Designing a nanobody against an archaeal protein

The target is a nucleotidyltransferase domain-containing protein from Candidatus Pacearchaeota archaeon: MSKKIPNIEKILDFKEFLDDIVLVTGSYANNKQTSKSDIDLVIITKEDPFKKQKLIDNLTSLFLPKFHPIVISYKDFIEMLLDTKENYGKEIFKNRLLFRNSRRYYELIKEAVKNGFRG

The starting nanobody, numbered sequentially along its chain, is: QVQLVESGGGLVQAGGSLRLSCAASGFTFNIIYLYWYRQAPGKEREWVAAIIIFSGYTEYADSVKGRFTISRDNAKNTVYLQMNSLKPEDTAVYYCYVRTFREYWGQGTQVTVSA

Predicted complex (target, then binder):
Amino acid sequence: MSKKIPNIEKILDFKEFLDDIVLVTGSYANNKQTSKSDIDLVIITKEDPFKKQKLIDNLTSLFLPKFHPIVISYKDFIEMLLDTKENYGKEIFKNRLLFRNSRRYYELIKEAVKNGFRG
Amino acid sequence: QVQLVESGGGLVQAGGSLRLSCAASGFTFNIIYLYWYRQAPGKEREWVAAIIIFSGYTEYADSVKGRFTISRDNAKNTVYLQMNSLKPEDTAVYYCYVRTFREYWGQGTQVTVSA
Repeated sequence: MSKKIPNIEKILDFKEFLDDIVLVTGSYANNKQTSKSDIDLVIITKEDPFKKQKLIDNLTSLFLPKFHPIVISYKDFIEMLLDTKENYGKEIFKNRLLFRNSRRYYELIKEAVKNGFRG
Repeated sequence: QVQLVESGGGLVQAGGSLRLSCAASGFTFNIIYLYWYRQAPGKEREWVAAIIIFSGYTEYADSVKGRFTISRDNAKNTVYLQMNSLKPEDTAVYYCYVRTFREYWGQGTQVTVSA
């Protein structure tokens, strides 16, 4: 997919996120963005999500359009997929644009399916 | 409309305990992160504790480890901060902060610990 997300390359070039899944959800992922739309960024990580959240907040704090980043651990993402209630993990599954480590993303989906996730 | 309502603050003597609550309403999806911050007069707001709502994983600032415990009641969309062995330096306005793709702050609740 050749879709451009403003400033995404600055996040992808930041070495602290090289081993993380990087994706966008929301209006930019489904082509419904306007000039006033913010960018919903998701980082899915094996590492400490609290530390990574601080890093991405600092990196993106002055970007235009505004980013709304959220960092989720692998375990929490799988638990969200398996939960019975609607949640952000299921929204990400329905509407995502992957930028880094897509193989690892689909490995997490496969693990969730093995444990009962049906989409 | 999104609302965060802190409660449970008050005046307590050193060595005492308080339990703060943060009740969340108006969110379309479940909350991902909830944090407690505090701000003493003339100081910067500082992080105290955090919980990941789905896993129940918690983290604490070094200054409160062993004394404070964060917990959740997901059925009530409420998070608690149990504060034991309170010290005068714990005196502050305590804020809950909720993280989804957006950031939400509560109005704060005053905790005053007298010597």

All structures and binding effects here are computed predictions, not measurements.

Problem: Can I order the nanobody with S55M+F101L without worrying about losing binding?

Solution: No, predicted binding falls sharply. In the parent sequence, meaning the best design so far, S55 in CDR2 hydrogen-bonds to target D76. F101 in CDR3 nestles among target T25, D40, V42, H68, I70 and Y88. The variant cannot be placed reliably on the target, and neither mutation can be blamed alone.

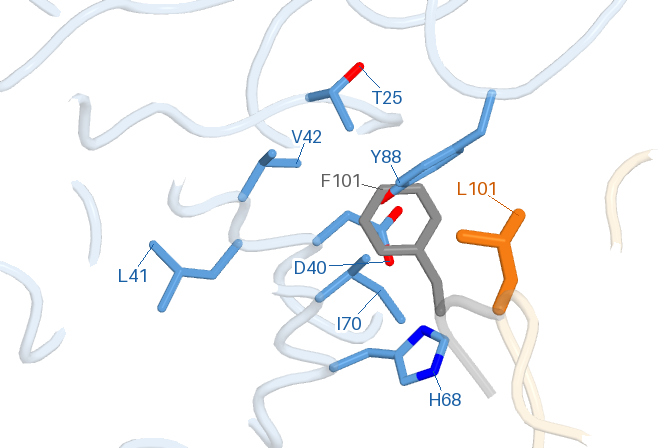
F101L near target V42, H68, I70 and Y88, with the old side chain gray, the new one orange and target residues blue. Throughout, dashed lines are the polar contacts of just the one model drawn; the description keeps to bonds found in a majority of the models.

Problem: Could you help me understand how Y35N affects recognition of the target?

Solution: Predicted recognition suffers. Y35 in CDR1 rests against target F50, whereas the short, polar asparagine makes no lasting contact. Binder T100 also loses target Y88. Asparagine is probably a poor substitute beside an aromatic ring.

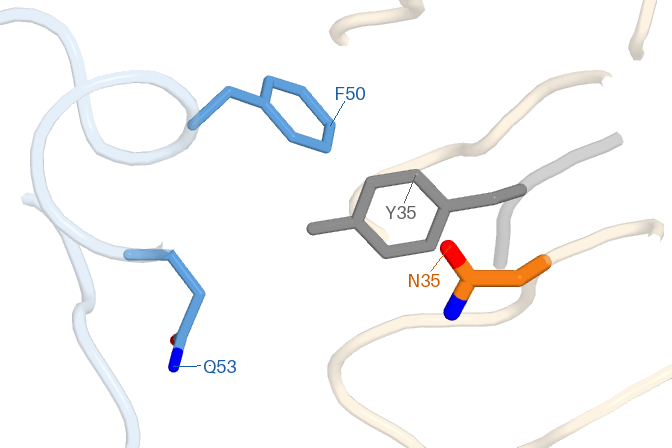
Y35N near target F50 and Q53.

Problem: True or false: F54R makes the nanobody a weaker binder.

Solution: True, it is predicted to be weaker. F54 in CDR2 lies against target M80, D83 and N87. Arginine instead forms a salt bridge with D83 and a hydrogen bond to the target's E79 backbone, while binder R102 loses target D40 and H68. The new polar bonds apparently do not repay the lost contacts.

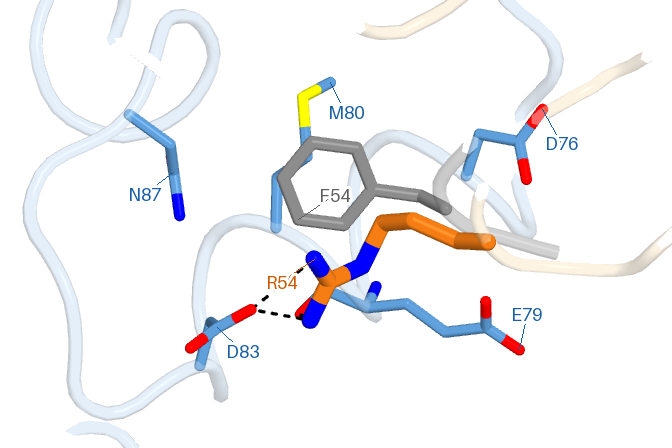
F54R near target E79, M80, D83 and N87.

Problem: Can I order Y35P and expect to keep binding?

Solution: No, binding likely drops steeply. The ring that meets target F50 is gone, and no dependable complex emerges. Proline lacks a backbone amide hydrogen and restricts the chain, so it may also disturb the nanobody's fold.

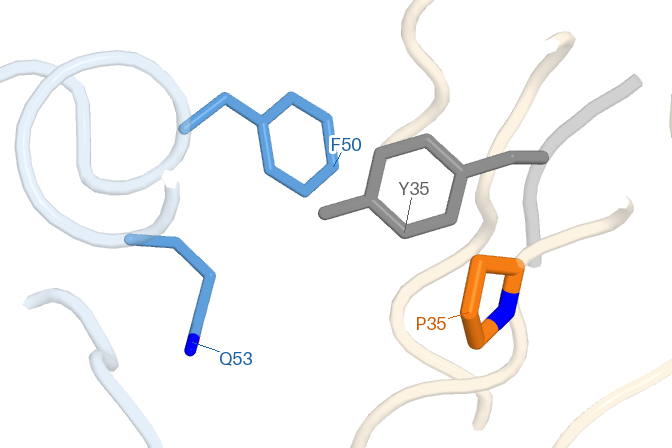
Y35P near target F50 and Q53.

Problem: I wonder, what does Y57A do to recognition?

Solution: Predicted recognition improves greatly. Y57 in CDR2 presses on target F50, which alanine only grazes. Binder Y35 also loses F50, but binder N30 and Y33 gain hydrogen bonds to the backbones of target Y88 and P49, respectively. Removing the tyrosine may let the nanobody settle into a better fit. Y57A joins the parent sequence.

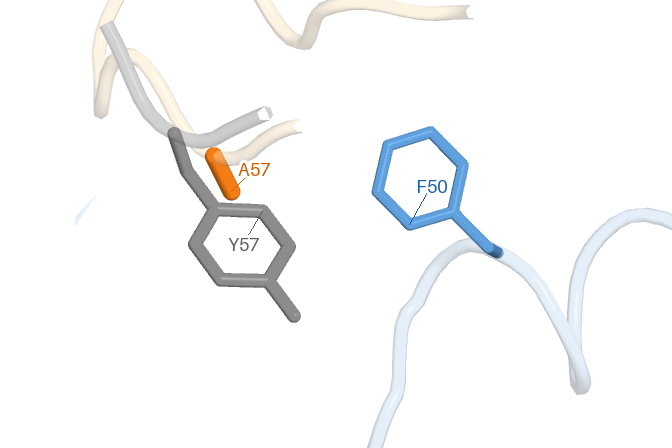
Y57A near target F50.

Problem: True or false: R99K weakens binding.

Solution: False, predicted binding strengthens. R99 in CDR3 forms a salt bridge with target D57 and a hydrogen bond to the target's P69 backbone. Lysine keeps the bridge and trades the hydrogen bond for contact with target Q53 and I70. Its slimmer tip may fit better, even though binder N30 loses its hold on target N87 and Y88. R99K is carried forward.

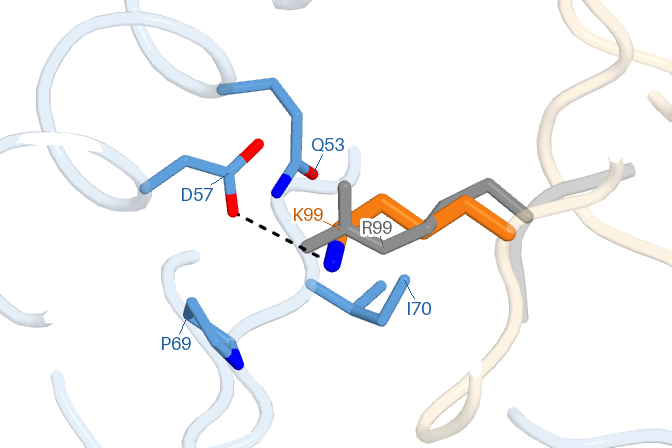
R99K near target Q53, D57, P69 and I70.

Problem: Can I order F29W+Y33D without risking binding?

Solution: No, a large loss is predicted. In CDR1, F29 covers target E86, N87, Y88 and E91. Binder Y33 touches target F50, Q53 and I70 and hydrogen-bonds to the backbones of P49 and V71. The variant has no trustworthy bound structure. Tryptophan may crowd its site, or aspartate may bring charge into a largely nonpolar patch, but the pair leaves this unresolved.

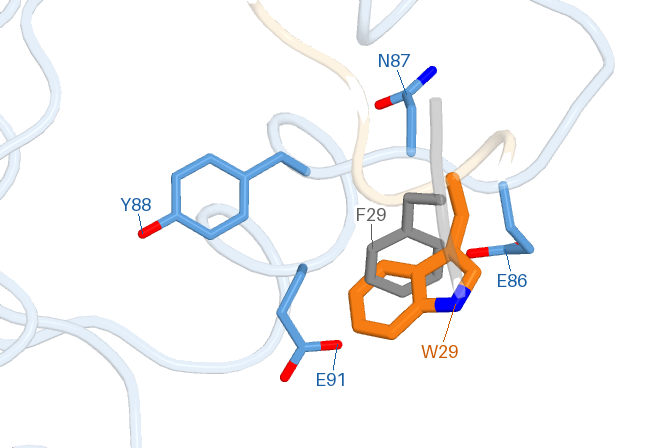
F29W near target E86, N87, Y88 and E91.

Problem: Could you explain the effect of E103S on recognition?

Solution: Recognition looks essentially the same in the model. Neither glutamate nor serine at this CDR3 position keeps a steady hold on the target, which probably explains the tolerance. The parent sequence retains E103.

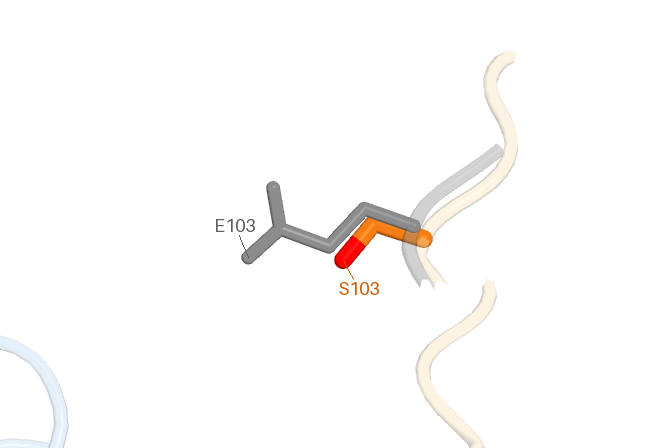
E103S, with no target residue close enough to be drawn.

Problem: True or false: N30V+Y33L makes a weaker binder.

Solution: True, it is predicted to be much weaker. Binder position 30 in CDR1 only brushes target Y88 with either residue. Leucine at 33 keeps target Q53 but loses F50, I70 and the hydrogen bonds to P49 and V71. That points toward Y33L, although this variant cannot separate the mutations.

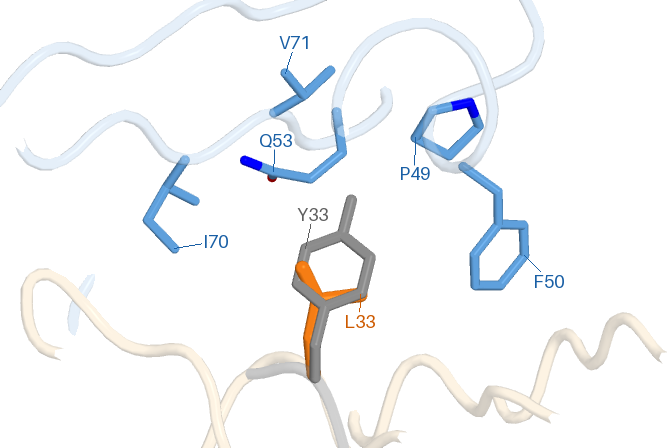
Y33L near target P49, F50, Q53, I70 and V71.

Problem: Is A57M safe to order if I want to preserve binding?

Solution: Yes, binding is expected to hold steady. Methionine reaches target P49 and F50, where alanine scarcely meets F50, yet brings no clear benefit. Since a flexible chain is tolerated, the earlier trouble may have been tyrosine's rigid bulk. The parent sequence keeps A57.

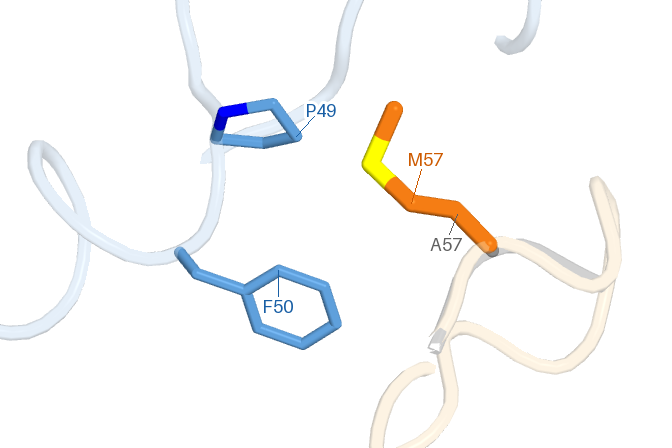
A57M near target P49 and F50.

Problem: I wonder how S55A affects recognition.

Solution: Predicted recognition hardly changes. In the current parent sequence, S55 only skims target D76, so its hydroxyl seems dispensable. Alanine touches target K75 and D76 and hydrogen-bonds to D76 through its own backbone. Binder N30 and A57 gain contacts too, without a net advantage, and S55 stays.

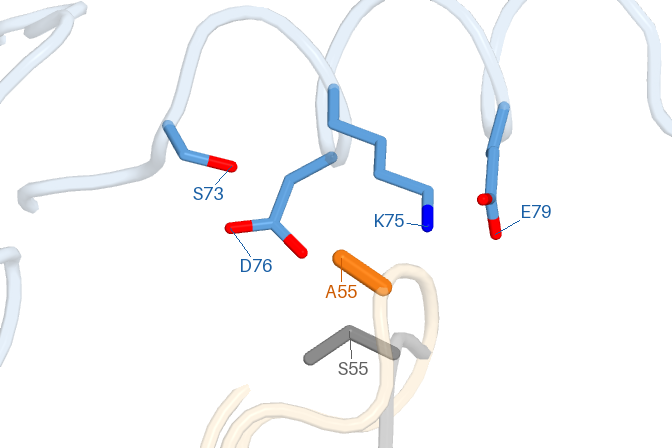
S55A near target K75 and D76.

Problem: True or false: N30L+L34A weakens the binder.

Solution: False, it is predicted to bind more strongly. Binder position 30 just grazes target Y88 before and after, and position 34, also in CDR1, has no lasting target contact with either residue. The contacts do not explain the gain, and neither mutation can take the credit alone. Both enter the parent sequence.

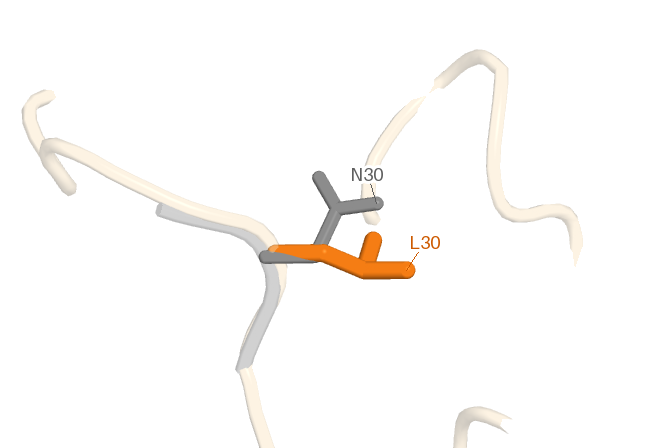
N30L, with no target residue close enough to be drawn.

Problem: Can I order I52Y without worrying about binding?

Solution: No, predicted binding drops heavily. I52 in CDR2 sits against target P49 and F50. Tyrosine keeps both and adds hydrogen bonds to target D76 and the S73 backbone. However, binder F54 loses target E79 and binder K99 loses target Q53. Despite new contacts from binder L30 and I32, the larger ring may push the interface into a poorer arrangement.

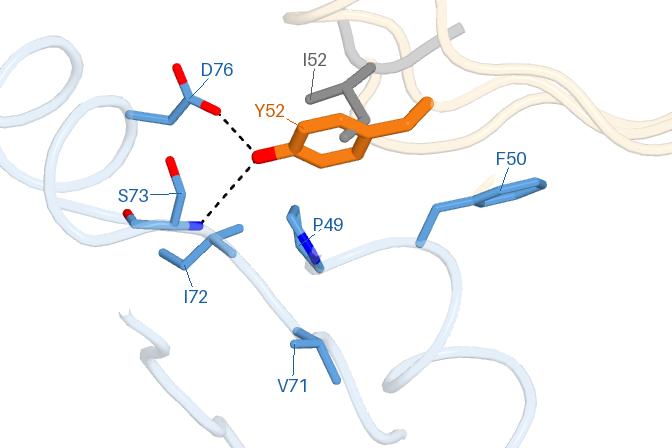
I52Y near target P49, F50, S73 and D76.

Problem: Could you help me see what A50M+I51E does to recognition?

Solution: Predicted recognition suffers badly. In CDR2, methionine touches target F50 as alanine did, while glutamate loses isoleucine's faint contact with it. Binder Y33 shifts from target F50 to I70, and binder F29 loses target E86 and Y88. Crowding by methionine or an awkwardly placed charge could be responsible.

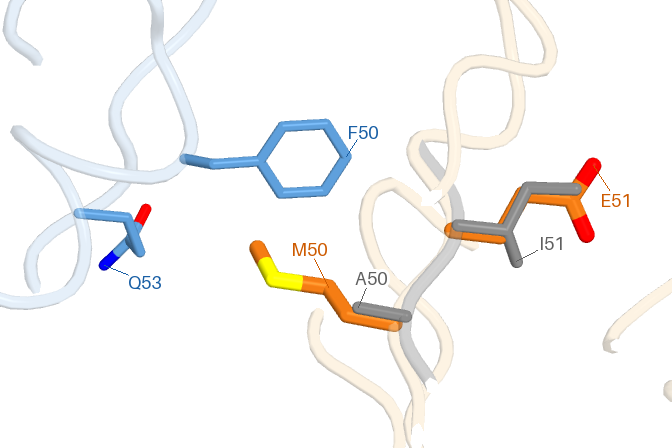
A50M+I51E near target F50 and Q53.

Problem: True or false: F29A+F101L gives a weaker binder.

Solution: True, predicted binding weakens. Alanine at 29 gives up target E86, N87, Y88 and E91. Leucine at 101 retains target Y88 but loses T25, D40, V42, I70 and the hydrogen bond to H68. Binder E103 picks up a bond to H68, while binder E59 loses its salt bridge with target K54. The smaller side chains probably leave gaps, though their separate costs are unknown.

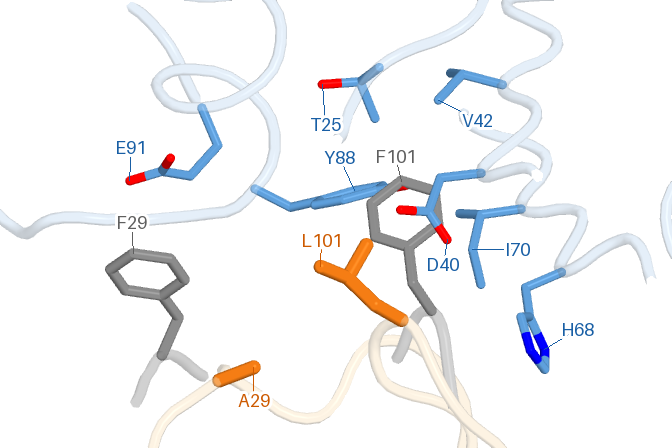
F29A+F101L near target V42, I70, Y88 and E91.

Problem: Can I order Y33L by itself and count on keeping binding?

Solution: No, binding is expected to fall sharply. Leucine still meets target Q53 but loses F50 and the hydrogen bonds to the P49 and V71 backbones. Binder F29 also slips off target N87 and E91. This isolates the mutation and suggests that hydrophobicity alone cannot replace tyrosine's ring and hydroxyl.

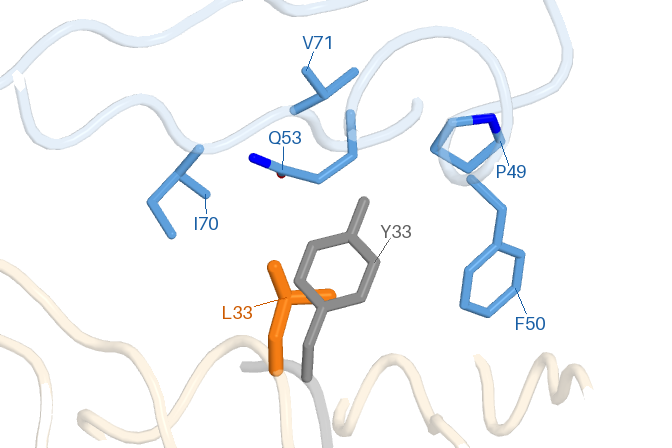
Y33L near target P49, F50, Q53 and V71.

The best design carries N30L+L34A+Y57A+R99K and is predicted to bind far better than the starting nanobody, with a confidently modelled interface. Its sequence is: QVQLVESGGGLVQAGGSLRLSCAASGFTFLIIYAYWYRQAPGKEREWVAAIIIFSGATEYADSVKGRFTISRDNAKNTVYLQMNSLKPEDTAVYYCYVKTFREYWGQGTQVTVSA

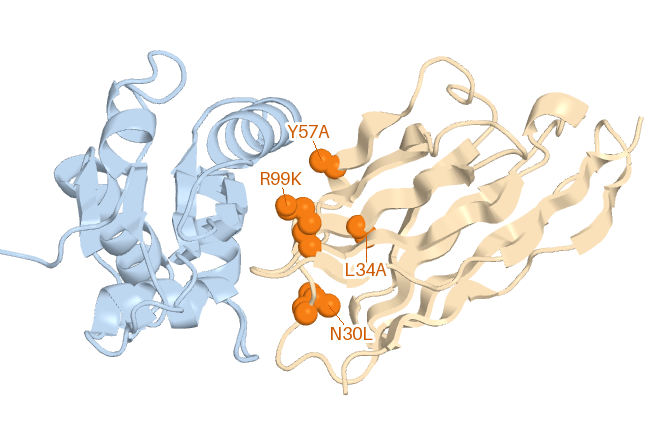
The final complex, with the target pale blue, the binder pale orange and side chains that differ from the start as orange spheres.

The predictions favor a binder that pairs aromatic packing with well-placed polar bonds. Tyrosine at binder position 33 meets target F50 while bonding to the backbone at P49 and V71. Phenylalanine at 54 covers the patch around target M80, and lysine at 99 pairs with target D57, supported by binder R102 at target D40. Phenylalanines at 29 and 101 flank target Y88 and appear worth keeping, although they were only changed alongside other mutations.

Around target F50, the predictions favor alanine or methionine over tyrosine at binder position 57, and isoleucine over tyrosine at 52. They support keeping A50 and I51, and adopting L30 and A34 as a pair, while S55A and E103S make little difference. They argue against leucine at 33, asparagine or proline at 35, and arginine at 54. On this target, an extra hydrogen bond or salt bridge is no guarantee of better predicted binding, especially when neighboring residues lose their contacts.